User: A tryptophan lies on a strand beside the helices of this site. The target is a virulence factor domain-containing protein: MAEVTVVFWRDIPAQVIVGKGRRGAKVQLTERFEQAIDRCAMKIGAKDADAYLAEWRKAPPYEAEGEQEDVARREAARLEAEYDTERLKALIASDGWAKA

The starting binder is a nanobody: QVQLQESGGGLVQPGGSLRLSCAASGFTYHFSIMSWVRQAPGEGREWVSGIITGGGKTDYADSVKGRFTIARDNVKNTLYLLMDSLKSDDTAVYYCAKTFLPSAFFDKSEYDSWGQGTQVTVSS

This is the structural model for those sequences.
């Protein structure tokens, strides 16, 4: 079993981390996620670096079966599929938050 | 594509000054984290300074505080490192680095793009 942590800015995912410390496997999601986060931060007028940084969070970790590198790639692929273009547009429209 | 190109290195005497430049292109410019990282011969990489491009928040390694200044020109999309009071211990290859993730600013451990480096040599 491998421990998976997903890193978010508000409700937009950015990175998958599998394992602990510097030797864990990490997969950064593709550039469209960075672009979505940047667009949200620009939209809300984040001139304050501290306010922007405070929105970064690690989701509660979960367990997945497999080797760290394979799990990291698999979970990243799942997030890429789940957060399609329309879902990212909706998140940008809601200032980075999923609907309540 | 992210492209980072350093320039401005050279040979300088102790107590001297240099200004390093990093021309940057191919990425979202507002909330990237950009840093200077150096590597002396036979040593690991050492984070020197970082800036959050959208807010102008800066930080420095203790070894360079008061001597080095990081700055960004948003019009030219260029990162600078102004180095004053240089010491022999500052001899290294200096790399410009970019990351989107905030951990590089707080724990200084990870960058997703690197320049080719520019050599700074401080010797008499």
């Amino acid at each position: 079993m491998a421990e998976v942590t997903v890193v978010f800015w508000r409700d937009i995912p950015a990175q998958v981390i599998v394992g602990k410390g510097r030797r864990g496997a990490k997969v950064q999601l593709t550039e469209r996620f960075e672009q979505a986060i940047d667009r949200c931060a620009m939209k809300i007028g984040a001139k304050d670096a501290d306010a922007y940084l405070a929105e970064w969070r690690k989701a509660p970790p979960y367990e997945a079966e497999g080797e760290q590198e394979d799990v990291a790639r698999r979970e990243a692929a799942r997030l890429e599929a789940e957060y399609d273009t329309e879902r990212l547009k909706a998140l940008i429209a809601s200032d980075g938050w999923a609907k309540a | 594509q992210v492209q980072l190109q350093e320039s401005g290195g050279g040979l300088v005497q102790p107590g001297g000054s240099l200004r390093l430049s990093c021309a940057a292109s191919g990425f979202t410019y507002h909330f990237s984290i950009m840093s200077w990282v150096r590597q002396a011969p036979g040593e690991g990489r050492e984070w020197v300074s970082g800036i959050i491009t959208g807010g102008g928040k800066t930080d420095y390694a203790d070894s360079v505080k008061g001597r080095f200044t990081i700055a960004r020109d948003n019009v030219k999309n260029t990162l600078y490192l102004l180095m004053d009071s240089l010491k022999s211990d500052d001899t290294a290859v200096y790399y410009c680095a970019k990351t989107f993730l905030p951990s590089a600013f707080f724990d200084k451990s990870e960058y997703d793009s690197w320049g080719q480096g520019t050599q700074v040599t401080v010797s008499s």

How do they meet?

Reply: Numbering each chain sequentially, the binder's CDR3 residues F100, L101 and P102 gather around that tryptophan, target W56, while H30 and F31 in CDR1 hydrogen-bond to target D38. All structures and binding outcomes here are computed, not measured.

User: What happens to affinity when G55V+T58I+L101I+S109Q goes into the binder?

Reply: Predicted affinity rises sharply, making this the running best. In CDR2, glycine only grazes target K47 and A49, whereas V55 rests against both and D48. Binder I101 keeps target Q15 and W56 and adds A14 and Q28. Binder I58 and Q109 make no lasting contact. Better packing plausibly helps, but no mutation can be credited individually.

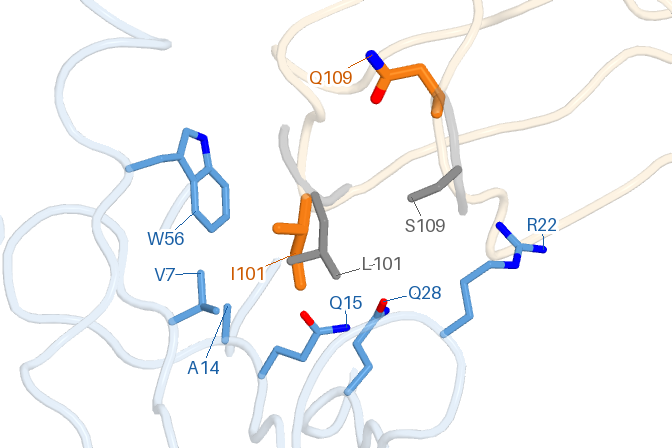
L101I and S109Q with target A14, Q15, R22, Q28 and W56, showing old side chains in gray, new ones in orange and target residues in blue. In every panel, a dashed line is a polar contact in that particular model; the description keeps to bonds found in a majority of the models.

User: What consequence does F100K+I101T have for binding?

Reply: Predicted binding becomes much weaker, with no reliable pose. Binder F100 and I101 cover a largely nonpolar patch including target A14, I37 and W56, which probably suits charged or polar replacements poorly.

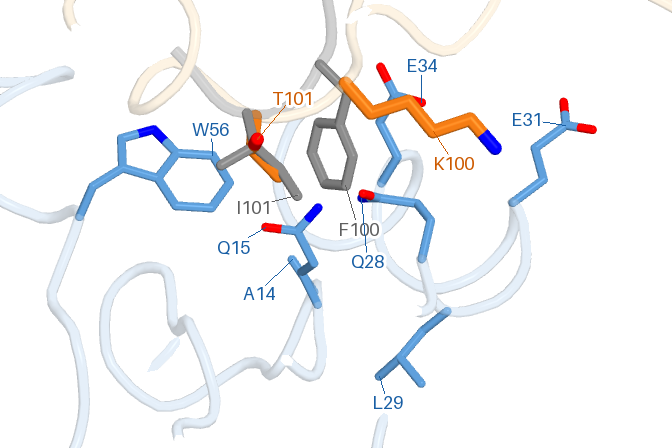
F100K and I101T with target A14, Q15, E34 and W56.

User: If H30K+I52L+K98N+P102Y were built, would it beat the running best?

Reply: Probably not; it is predicted to fall far short. The original residues hydrogen-bond to target D38, pair with E34 and lean on L53 and W56. The variant cannot be placed dependably, so which disruption matters is unclear.

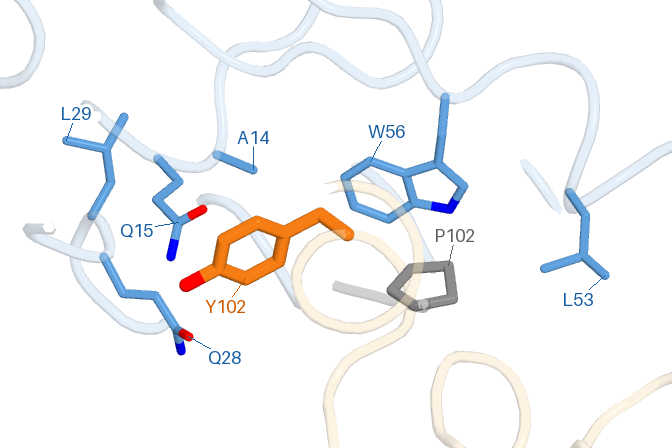
P102Y overlaid on the earlier pose, with target Q15, L53 and W56.

User: Which binds more tightly, the A104K variant or the running best?

Reply: The variant is predicted to, and becomes the running best. Neither alanine nor lysine at this CDR3 position steadily touches the target, so contacts don't explain the gain.

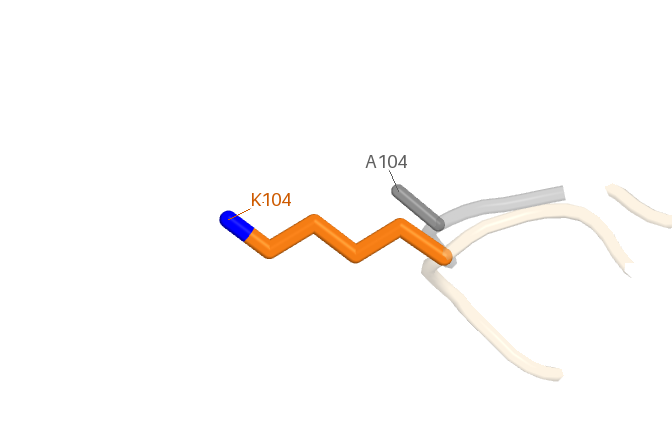
A104K, with no target residue near enough to draw.

User: True or false: Y29W+F31I+S32N+E110A would favor binding.

Reply: False; it is predicted to disfavor binding heavily, and no clear pose emerges. Binder Y29 lies along target E34, Q35 and D38, F31 nestles among A41, M42, A46 and Y52, and E110 pairs with K26. Reshaping both aromatics while removing that charge may undo too much.

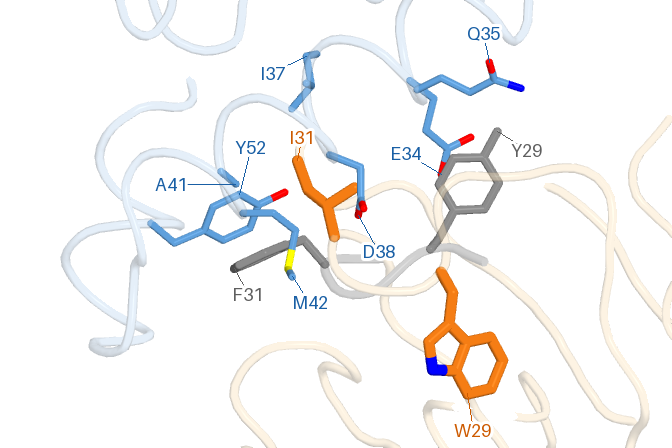
F31I and Y29W overlaid on the earlier pose, with target E34, D38, M42 and Y52.

User: Is binding diminished in the H30N+I101M variant?

Reply: Yes, predicted binding is diminished. Binder N30 adds a hydrogen bond to target D38, while M101 trades target A14 for V7. Binder F27 and Y29 lose their respective contacts with target Q35 and D38, possibly outweighing the new bond.

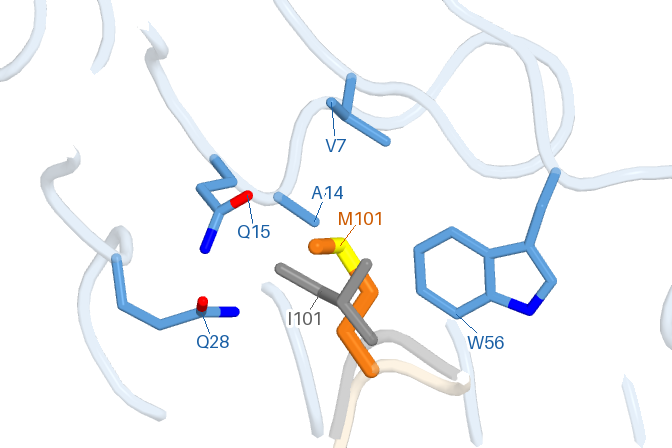
I101M with target V7, A14, Q15 and W56.

User: What happens to affinity with E110L?

Reply: Computed affinity falls. In CDR3, leucine still touches target K26 but cannot form glutamate's salt bridge, suggesting that the charge matters here. Binder F27 also loses contact with target Q35.

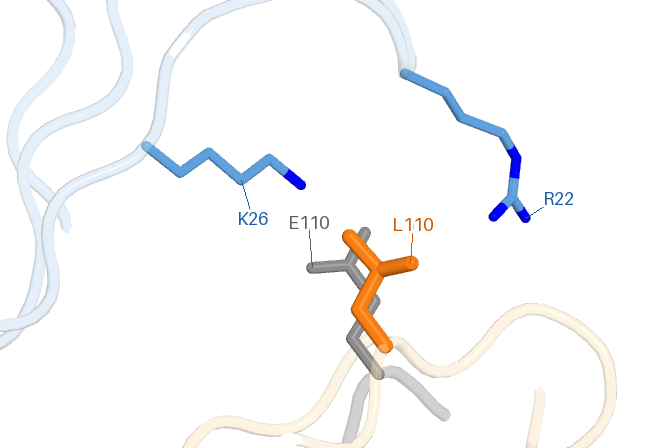
E110L with target R22 and K26.

User: What does F27S+H30N+K57V+P102L do to binding?

Reply: Modelled binding becomes far weaker, and the nanobody sits differently. Binder position 27 lets go of target Q35, position 30 leaves D38 and M42 for Q28, and position 102 abandons L53 and W56. Binder V57 retains lysine's contact with target A49, so the trouble more likely lies in CDR1 and CDR3.

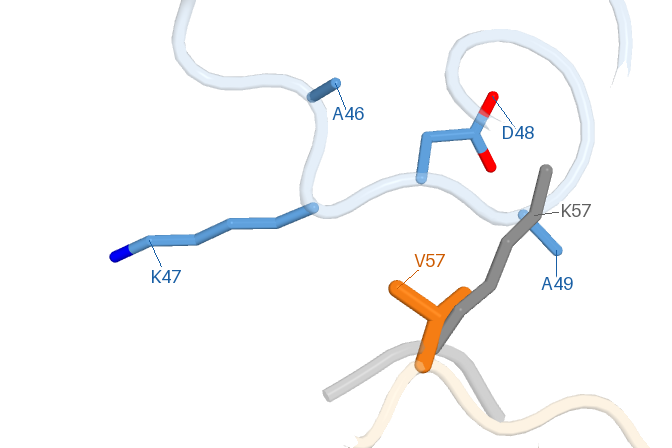
K57V, with the old binder overlaid on the new pose, beside target A46, K47, D48 and A49.

User: Would F31P+I52V+G54L+P102A, if built, beat the running best?

Reply: Probably not; it is expected to trail badly and finds no convincing pose. Proline at binder position 31 lacks both the ring that meets target M42 and Y52 and the backbone NH for bonding to D38. That could be costly, though the mutations also shrink side chains touching target L53 and replace a glycine near target A46.

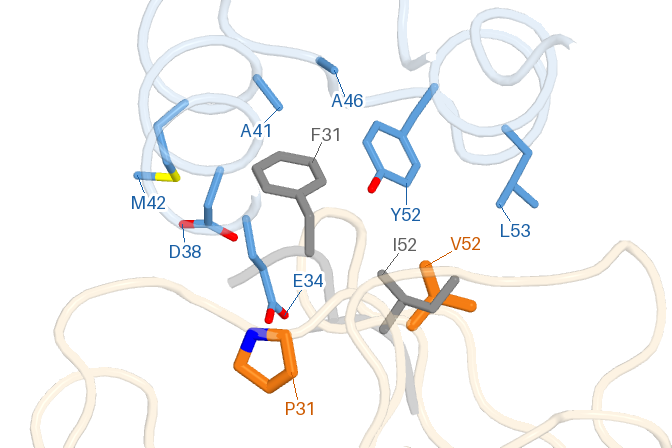
F31P and I52V overlaid on the earlier pose, with target D38, M42, Y52 and L53.

User: Compare I101V+F105D with the running best: which binds more tightly?

Reply: The running best, by prediction. The shorter binder V101 keeps target Q15 and W56 but exchanges A14 for V7. Binder position 105 has no stable contact either way, and this step cannot separate the two mutations.

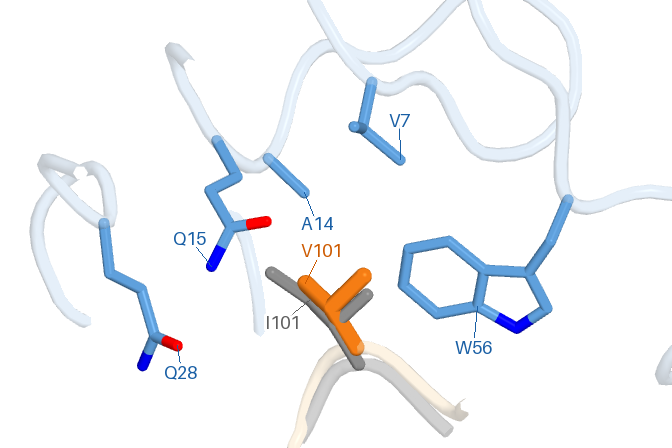
I101V with target V7, A14, Q15 and W56.

User: True or false: F105D alone would favor binding.

Reply: False; it lowers predicted binding, so it could account for the previous loss too. Direct contacts offer no explanation. Given the A104K result, this acidic site may prefer a more positive CDR3 tip, but that is conjecture.

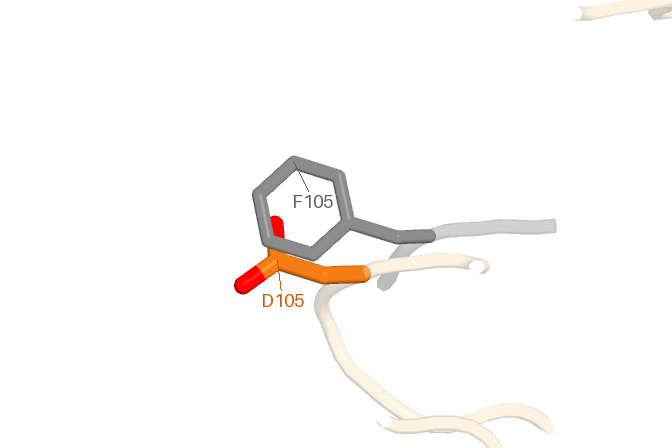
F105D, with no target residue within drawing range.

User: Is binding diminished with I52L?

Reply: Yes, according to the prediction. In CDR2, isoleucine touches target L53, and leucine also reaches A49 and Y52. The broader contact doesn't explain the loss; perhaps isoleucine's branching near the backbone supports the loop better.

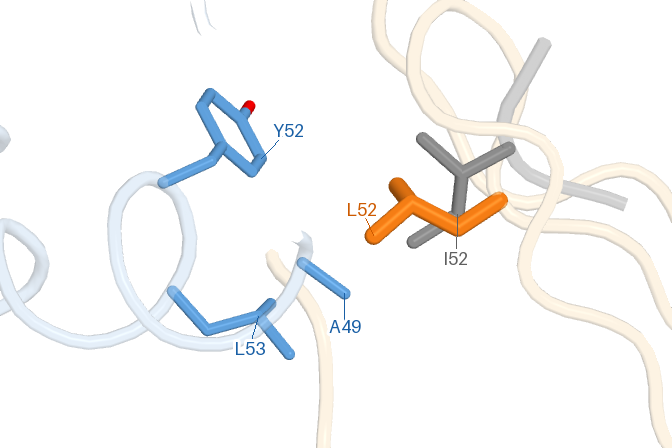
I52L with target A49, Y52 and L53.

User: How does affinity respond to T28R+I52F+F100D+I101V?

Reply: Predicted affinity falls steeply, and the pose shifts. Binder D100 loses the ring's packing against target I37 and W56 and puts a negative charge near E34, probably causing repulsion. Binder V101 retains only target W56, F52 moves from L53 to G45, A49 and Y52, and R28 merely brushes E31.

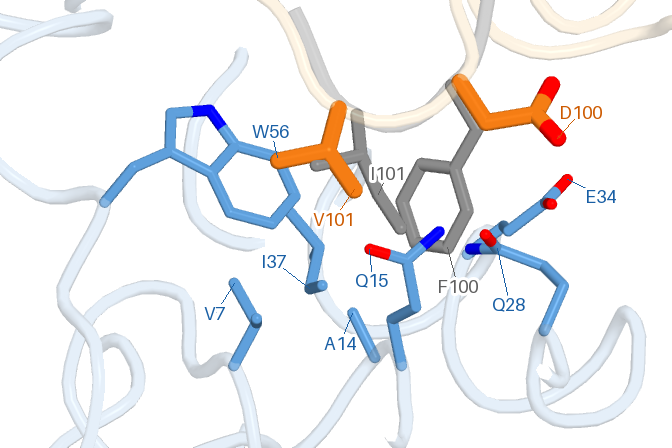
I101V and F100D with target A14, E34, I37 and W56.

User: What consequence does G54I have?

Reply: Computed binding becomes much weaker. This CDR2 glycine hardly reaches target A46, whereas isoleucine presses against M42 and A46. Binder F31 loses target A46, Y29 loses D38 and V55 loses K47, suggesting that the added bulk displaces useful neighbors.

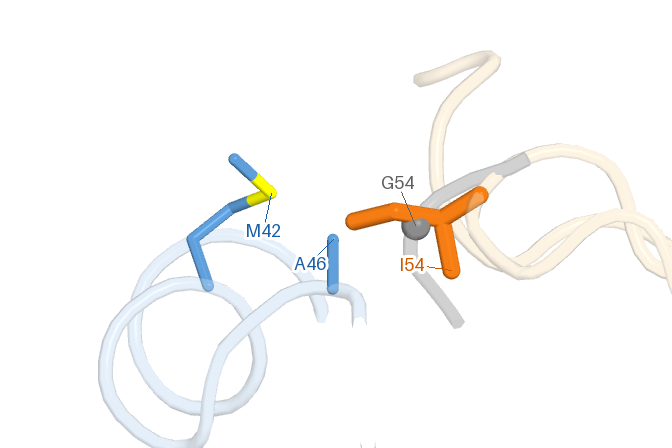
G54I with target M42 and A46.

User: Assuming Y29N+V55W+F100S+E110Y were built, would it beat the running best?

Reply: Probably not; its predicted binding is far weaker. In a shifted pose, binder N29 and S100 hydrogen-bond to target E34, and W55 to the target backbone at G45 and A46. These bonds apparently cannot make up for position 100 leaving target I37 and W56, binder F31 leaving target A46 and Y52, and the broken salt bridge to K26.

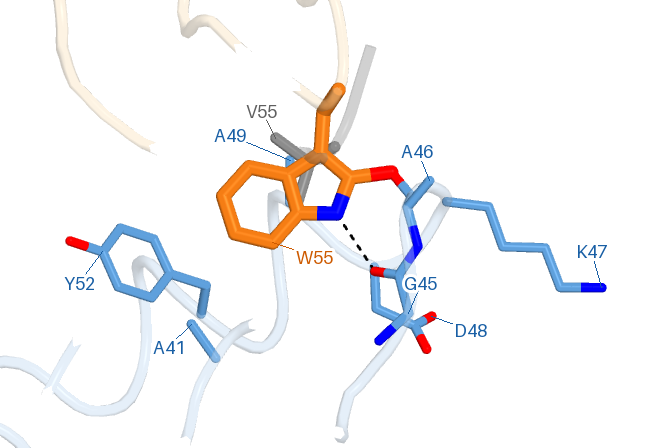
V55W with target G45, A46, K47, D48, A49 and Y52.

User: Which binds more tightly, Y29K+S32R+V55H+F100D or the running best?

Reply: The running best, by a wide predicted margin. Packing residues in all three binder loops become charged or polar, which plausibly erodes the nonpolar interface. Without a trustworthy pose, the new contacts are unknown.

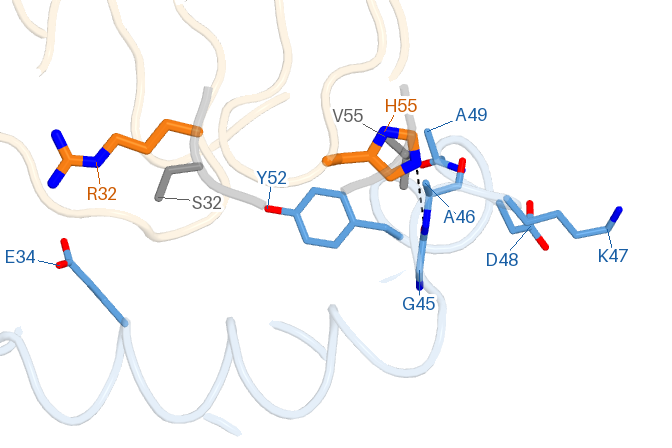
V55H and S32R with target E34, K47, D48, A49 and Y52.

User: True or false: Y29K+S32N+V55L+P102F would favor binding.

Reply: False; it is expected to weaken binding. Binder K29 gains salt bridges to target E31 and E34, but L55 loses target K47 and D48, and F102 swaps target W56 for Y52. Binder position 32 still has no steady partner. The lost packing may outweigh the charge pairing.

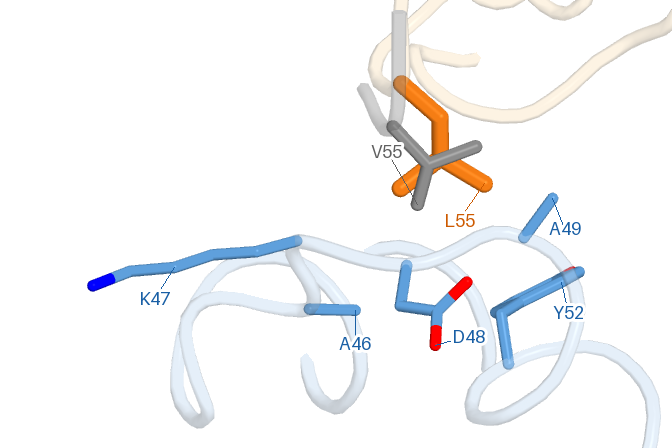
V55L with target K47, D48, A49 and Y52.

User: Is binding diminished in the I33V+F106L variant?

Reply: No; predicted binding is enhanced, and this becomes the running best. Neither position, in CDR1 and CDR3 respectively, holds a target contact just before or after this step. Binder I52 gains target Y52, so the smaller side chains may help indirectly by letting the loops settle.

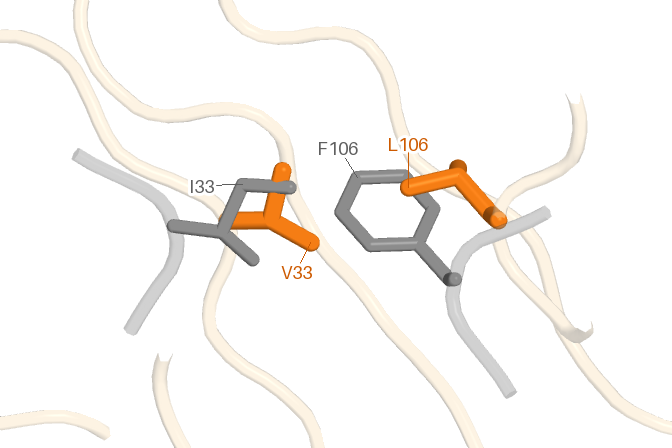
I33V and F106L, with no target residue close enough to show.

User: Which design comes out best overall?

Reply: The one carrying I33V+G55V+T58I+L101I+A104K+F106L+S109Q, which has a confidently modelled interface and is predicted to bind far better than the start: QVQLQESGGGLVQPGGSLRLSCAASGFTYHFSVMSWVRQAPGEGREWVSGIITGVGKIDYADSVKGRFTIARDNVKNTLYLLMDSLKSDDTAVYYCAKTFIPSKFLDKQEYDSWGQGTQVTVSS

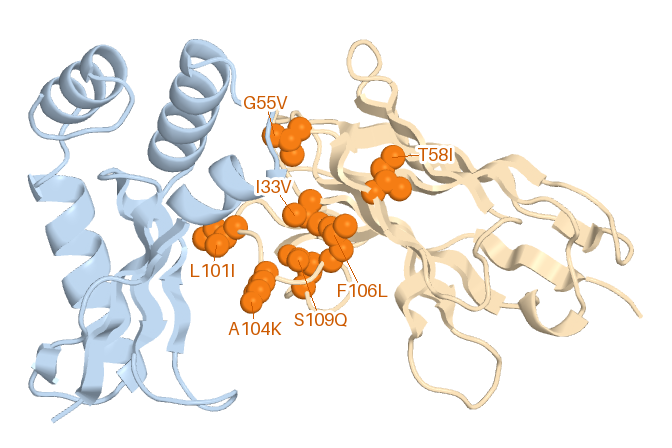
The final complex, with the target pale blue, the binder pale orange and side chains that differ from the start as orange spheres.

User: What does this target want from a binder?

Reply: The predictions favor nonpolar cover around target W56, supplied by aromatic F100, branched I101 and compact P102. Along the target helix bearing D38, they favor binder Y29, H30 and F31, which combine ring packing with backbone hydrogen bonds. A modest hydrophobic side chain, binder V55, suits target K47 through A49. These preferences are inferred from grouped mutations.

Single mutations argue for keeping binder I52 against target L53, glycine at binder position 54, and acidic E110 opposite target K26. Away from direct contact, they favor lysine at binder position 104 and disfavor aspartate at 105. Overall, the predictions discourage crowding the binder's F31, putting charged or polar residues at position 100, and trading nonpolar packing for extra hydrogen bonds or salt bridges.